# Substitutions in a minibinder against a hydrogenase subunit D domain

The target is the F420-non-reducing hydrogenase iron-sulfur subunit D domain-containing protein from Spirochaetota.

Target sequence: MEESLLIIYCSEGGRKALQKMSSEGFRLPSGVCTFELPCTGRINDVMLMETLQNGVRGIFVAGCREENCKYLDGNKRALRRIKRIKKLLSDAGIEGKHIEMQTFGPDEGKRLYSAINDFAGKVGVS

Starting binder: MKLRELVRKLKKALKLFKSLSGEDRELRENTIKELERIAALAESIEDPEDARKLFVMFTFYHAMMKHDFKFKGSDALMREIHQELKAEVKKSAQ

The two are predicted to dock like this:
């Protein structure tokens, strides 16, 4: 239960990076689940907190690079929100390592794979 | 309460969301797509890892529905599905 990771990705750059990763032969680790959103800017604090409270060990948000974002600065809003949530968790005595966000272009399959595995290592999920 | 009942409830939720009209068309269409993936996985479940994946996916889905959509008519069904998935994961861990 406590070993689950959730990858939340946007339907543009995030999805394309995930597809590129798979086409290059990189496979997601066991225990990783995916969820697609039109834009990661729609993520809010309550969604993330409730997910972590229900047995999800870590949440990785794969957003679009800004020039490819359908919503002008949705990825920037998401990045600021994630930074704030991580600080709130730290202030409450919970390490902010359980949430991470990065942005990806369509060709960055290997970088996405590396980031996911690094994140899994940080939160203690193999 | 078995996987067939879970699939039936997931399809009922899907039918409800498809019948709703709203201002957030893109988010609604996306969440319908993700609920379809969840229902398909539930129909093809083969091992305990699938039950855990369903629980994780549905946990985030439910949190979205409570806070991005004003869908009061579906809350009881969503809570019921979530509780049943939790029980399946707990049962599989034993």

All structures and binding outcomes here are computational predictions, and none has been measured.

## Helices 2 and 3 against the target's strands

The first mutant of the binder, F60Y+K90V, has much weaker predicted binding than the start. Binder F60, on helix 3, rests among the nonpolar target residues L6, I8, F35, L37 and M47, while K90 has no lasting contact. The mutant cannot be placed reliably, possibly because tyrosine brings a hydroxyl into a patch ill suited to hydrogen bonding.

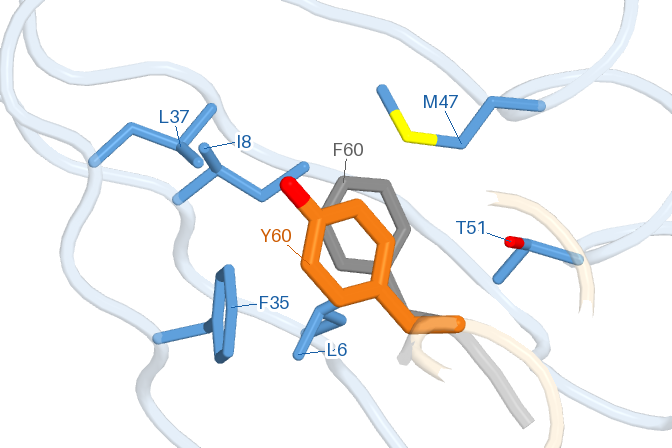
F60Y, with the old side chain gray, the new one orange, and target residues including L6, F35 and M47 blue. Throughout, dashed lines are the polar contacts of just the one model drawn; only those that persist from model to model count as bonds in the text.

L27E+F60R also comes out far behind in the prediction, with no dependable binding mode. Binder L27 lies against target R42, which glutamate could in principle attract, but burying arginine in place of F60 probably costs more.

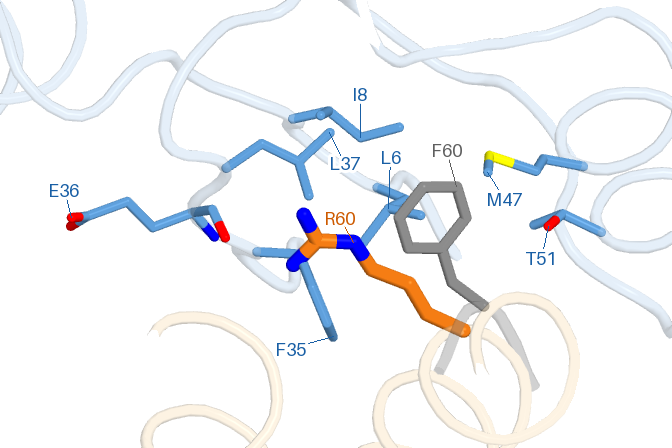
F60R laid onto the earlier pose, near target I8, F35 and L37.

With N30D+R52Y, predicted affinity drops sharply. Binder N30 hydrogen-bonds to the backbone of target E36 and touches L37 and P38, while binder R52 bonds to target S4. The new arrangement is uncertain: aspartate may be repelled by E36, or tyrosine may fit poorly.

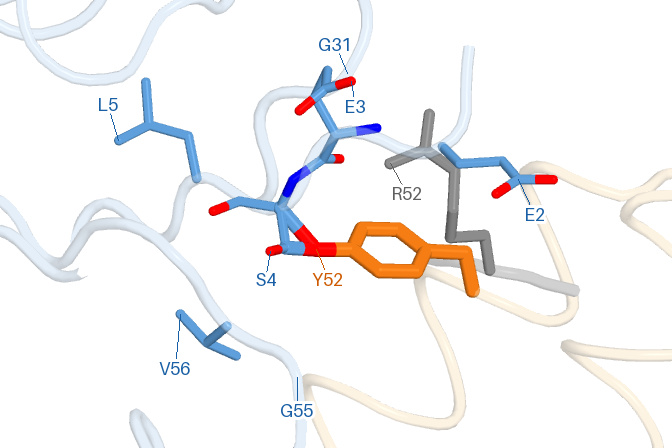
R52Y beside target E2, S4 and G31.

V56A+F60M is expected to be a much weaker binder. Binder V56 sits against target L6, C33 and V56, adjoining the F60 patch. No reliable complex emerges, perhaps because shortening valine while trading a flat ring for a flexible chain leaves this surface poorly filled.

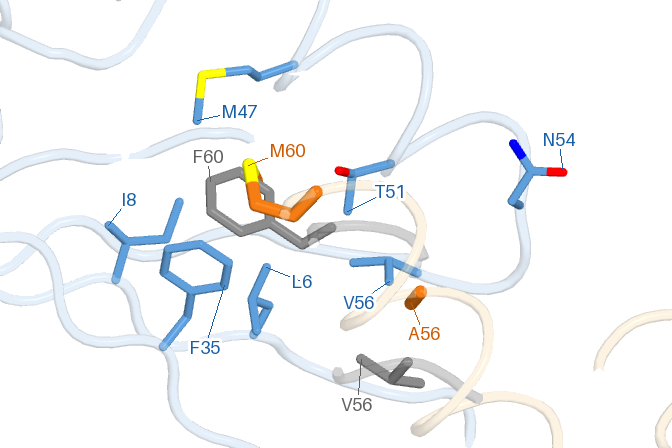
V56A+F60M facing target L6, F35, M47 and V56.

Predicted binding is weaker for R52S+M57K+K90R. It replaces the arginine bonded to target S4 and a methionine that only grazes target C33, T34 and F35. Without a trustworthy placement, the contacts cannot explain the loss.

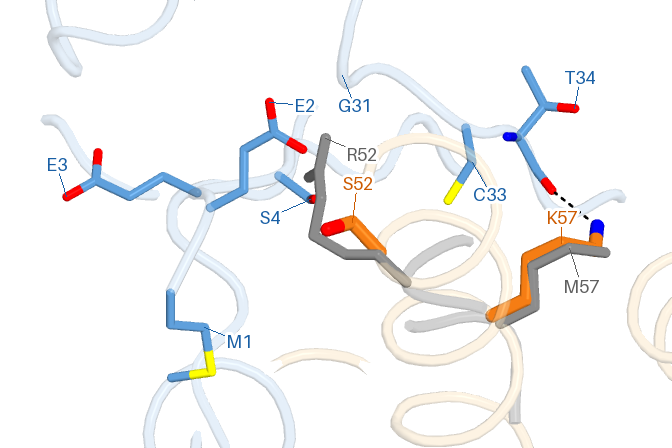
R52S+M57K near target S4, C33 and T34.

## The far end of helix 3 and beyond

H67R+D68E leaves predicted affinity about unchanged, so the start remains the best design so far. Binder position 67 exchanges contact with target V46 for N44 and M47, and E68 settles closer against target M47. This loop seems to accept different polar side chains.

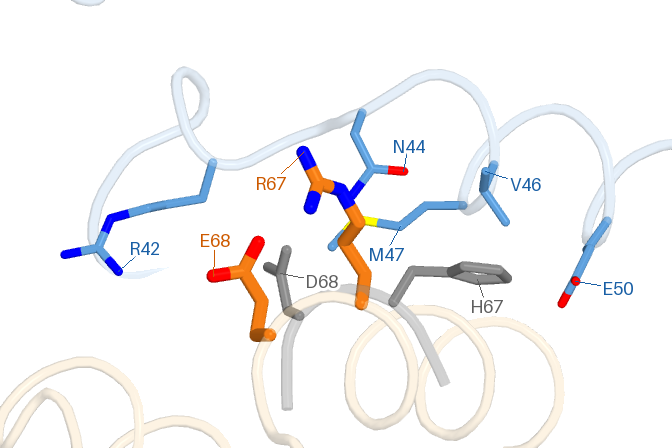
H67R+D68E beside target N44, V46 and M47.

Y61L+A93S is predicted to stabilize the complex and becomes the best design so far. Binder L61 keeps the tyrosine's contact with target F35, and binder A63 now reaches target M47. A smaller, wholly nonpolar residue may let the helix seat better. Position 93 makes no lasting contact, but neither substitution is tested alone.

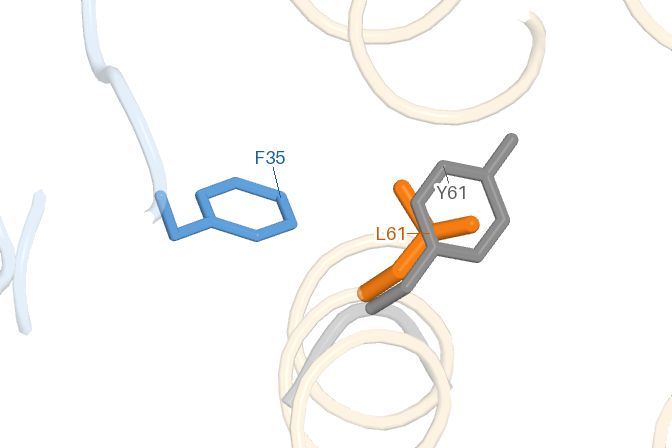
Y61L next to target F35.

Adding L6I+H82W increases predicted affinity again, and both substitutions are carried forward. The contacts do not say why: binder position 6 stays off the target, W82 skims target N54 as histidine did, and binder M64 loses contact with target F35.

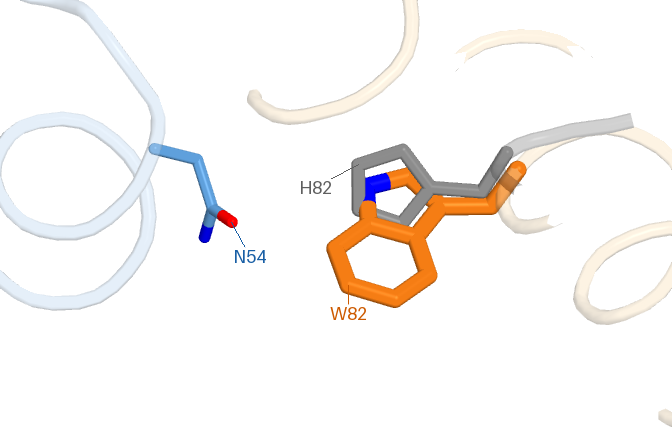
H82W near target N54.

## Around target F35 and E36

L27R+N30L+V56L comes out far behind the best design so far in the prediction. Its placement is unresolved, and each substitution is suspect. Arginine would face target R42, leucine at 30 lacks the amide that can bond to the target E36 backbone, and leucine at 56 may crowd target C33.

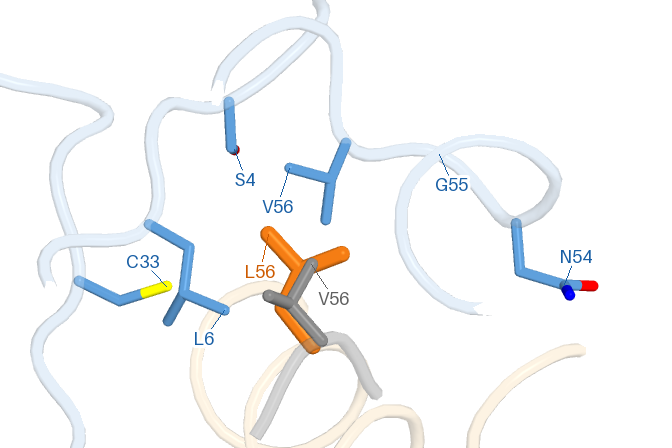
Binder V56L among target L6, C33 and V56.

For E34A+K86F, predicted binding is much weaker. Binder E34 touches target F35 and E36, despite sharing the latter's charge. Alanine removes that repulsion but keeps only the F35 contact, while binder F86 meets target M1. The glutamate's reach may be worth more than its charge costs, though F86 could also be responsible.

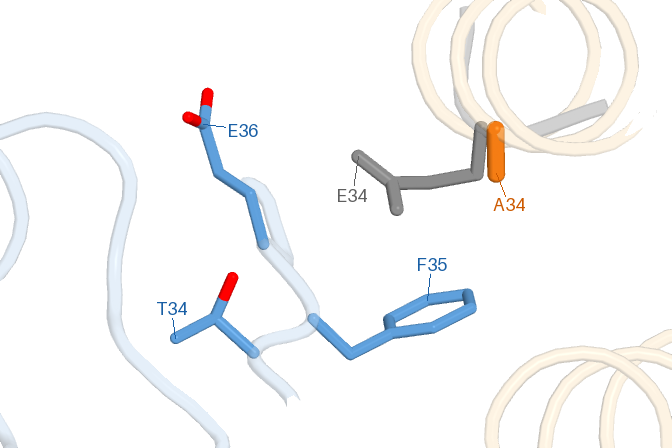
E34A opposite target T34, F35 and E36.

F60H+L61D is predicted to destabilize the complex severely, leaving no credible pose. Both original residues cover target F35, so a polar ring and a carboxylate would probably have to shed water there with little in return.

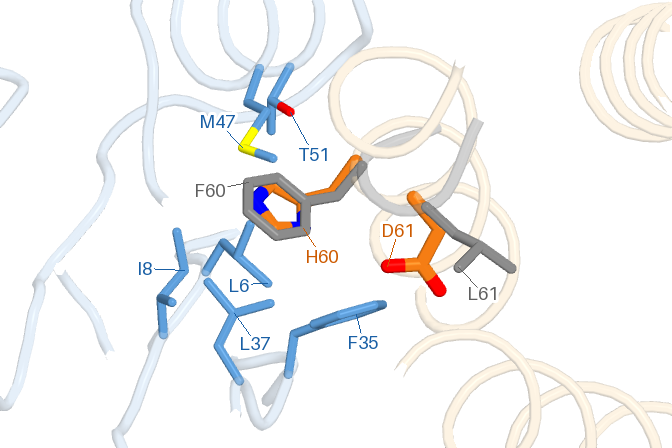
F60H+L61D laid onto the earlier pose, near target F35, L37 and M47.

Predicted affinity decreases steeply with E34K+F55M. Binder K34 still touches target F35 and E36 but forms no salt bridge, and binder R37 loses its hydrogen bonding to target T34. M55 also gives up the contact that F55 makes with target N54. Either substitution may be at fault, but opposite charges alone do not guarantee a useful pair.

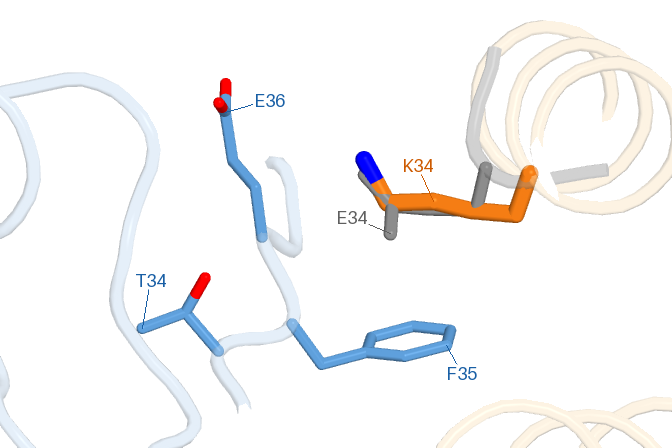
E34K opposite target T34, F35 and E36.

## Along target C33 and T34 and the neighbouring surface

I45A+M57K+H67N comes out ahead in the prediction and becomes the best design so far. Binder K57 hydrogen-bonds to the backbone of target T34, which methionine only brushed. Binder R37 trades its bonds to T34 for a salt bridge with target E36, and binder E34 bonds to the E36 backbone. A45 stays off the target, while N67 eases away from target V46 as binder A63 meets it.

Lysine plausibly suits this strand because its amine can donate to an exposed backbone carbonyl. Yet M57K also appears in the earlier R52S+M57K+K90R, so any benefit may depend on its surroundings, and it cannot take sole credit.

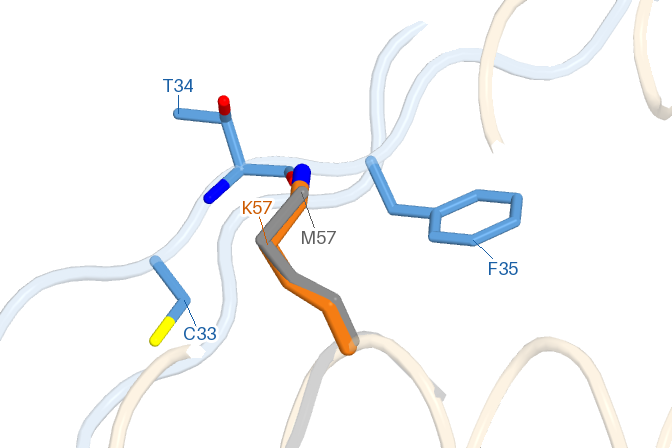
M57K alongside target C33, T34 and F35.

S19K+R52S+V56A is expected to bind about equally well and is not kept. Binder R52, by now paired with target E2, gives way to a serine with a backbone hydrogen bond to target S4. A56 makes only faint contact, and K19 nothing lasting. New contacts, including binder F55 with target G55 and K57 with target C33, may compensate. This tolerance suggests that F60M was the main problem in V56A+F60M.

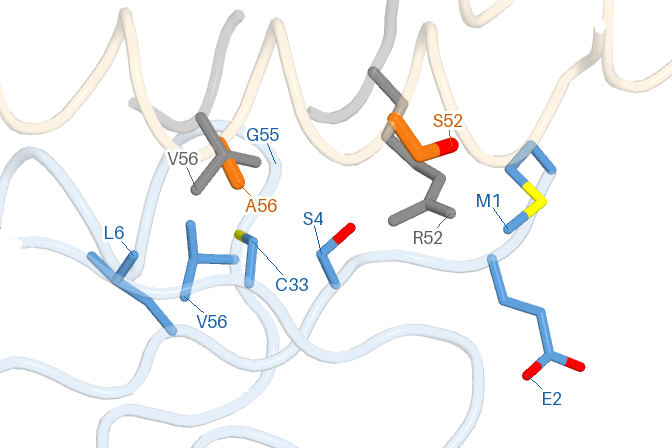
Binder R52S+V56A near target E2, S4, C33 and V56.

E49K+V56N+F60Y gives far weaker predicted binding. The binder shifts, bringing N56 to target D45 and Y60 to target M49, I94 and H98. Position 49 loses its bond to the target G31 backbone, and the salt bridges from binder D24 and E26 to target R42 and K70 disappear. Added polarity probably makes the original nonpolar site less attractive.

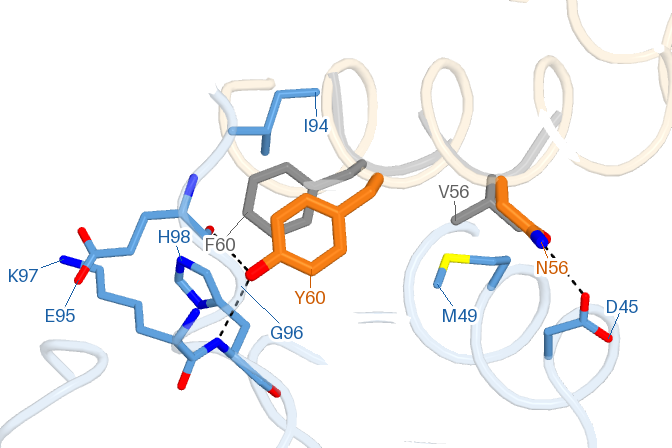
V56N+F60Y near target D45, M49, I94 and H98, with the old binder laid onto the new pose.

With K57R+L61I, predicted affinity decreases. R57 keeps the bond to the target T34 backbone and I61 still touches target F35, but the salt bridges from binder R37 to target E36 and from binder K66 to target E50 are lost. Even conservative changes in shape can apparently disturb nearby pairs.

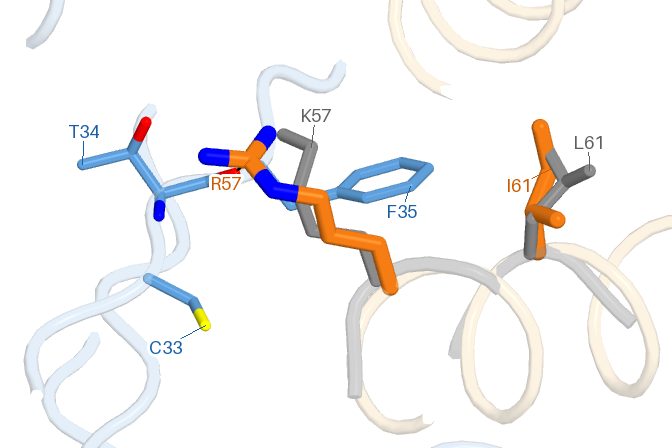
K57R+L61I beside target C33, T34 and F35.

N30Q+R52S+V56A comes out roughly level in the prediction and is not adopted. Binder Q30 lies against target E36, L37 and P38 without asparagine's backbone bond, and S52 and A56 make only glancing contact. Fresh contacts, such as binder F60 with target T51, may offset these losses.

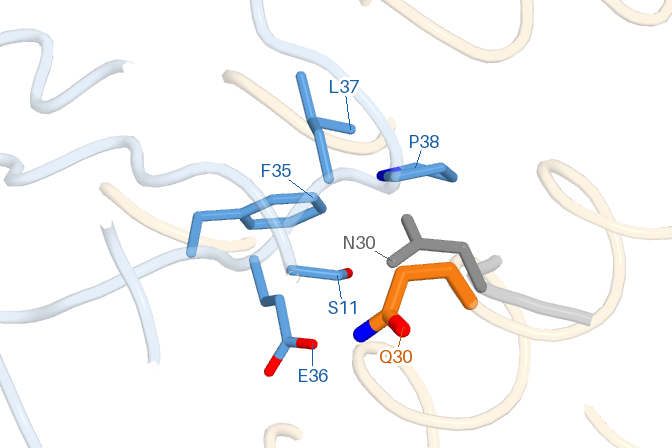
N30Q beside target E36, L37 and P38.

## The whole interface

The best design overall carries L6I+I45A+M57K+Y61L+H67N+H82W+A93S, and its predicted binding is much stronger than that of the start.

Final binder: MKLREIVRKLKKALKLFKSLSGEDRELRENTIKELERIAALAESAEDPEDARKLFVKFTFLHAMMKNDFKFKGSDALMREIWQELKAEVKKSSQ

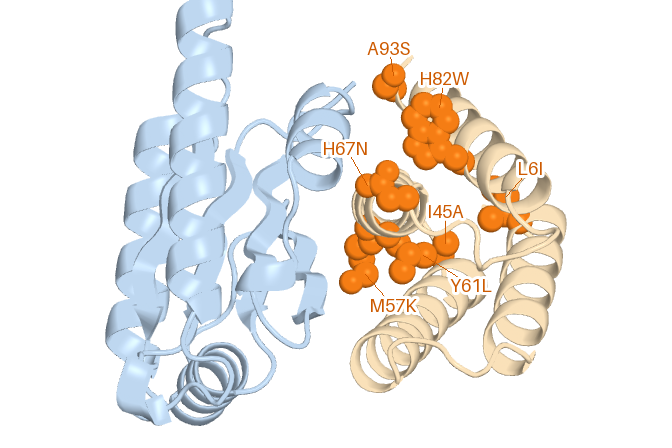
The final complex, with the target pale blue, the binder pale orange and side chains that differ from the start as orange spheres.

The predictions favor a nonpolar centre on binder helix 3: phenylalanine at 60 against target L6, I8, F35, L37 and M47, supported by L61, A63 and M64. Every mutant replacing F60 falls far behind, although each carries other substitutions too. Position 56 appears to suit a small nonpolar residue, valine or alanine.

Around that centre, they favor polar side chains that reach the target's backbone, such as K57 at T34 and N30 at E36, with glutamine also tolerated at 30. Complementary charges line the rim, where binder D24, E26, R37 and K66 pair with target R42, K70, E36 and E50, respectively. Binder positions 52 and 67 are more forgiving.

Judging from these combined substitutions, the predictions argue against polar or charged residues at 60 and 61, larger or polar ones at 56, charges at 27, and replacing E34 merely because it lies near another acid.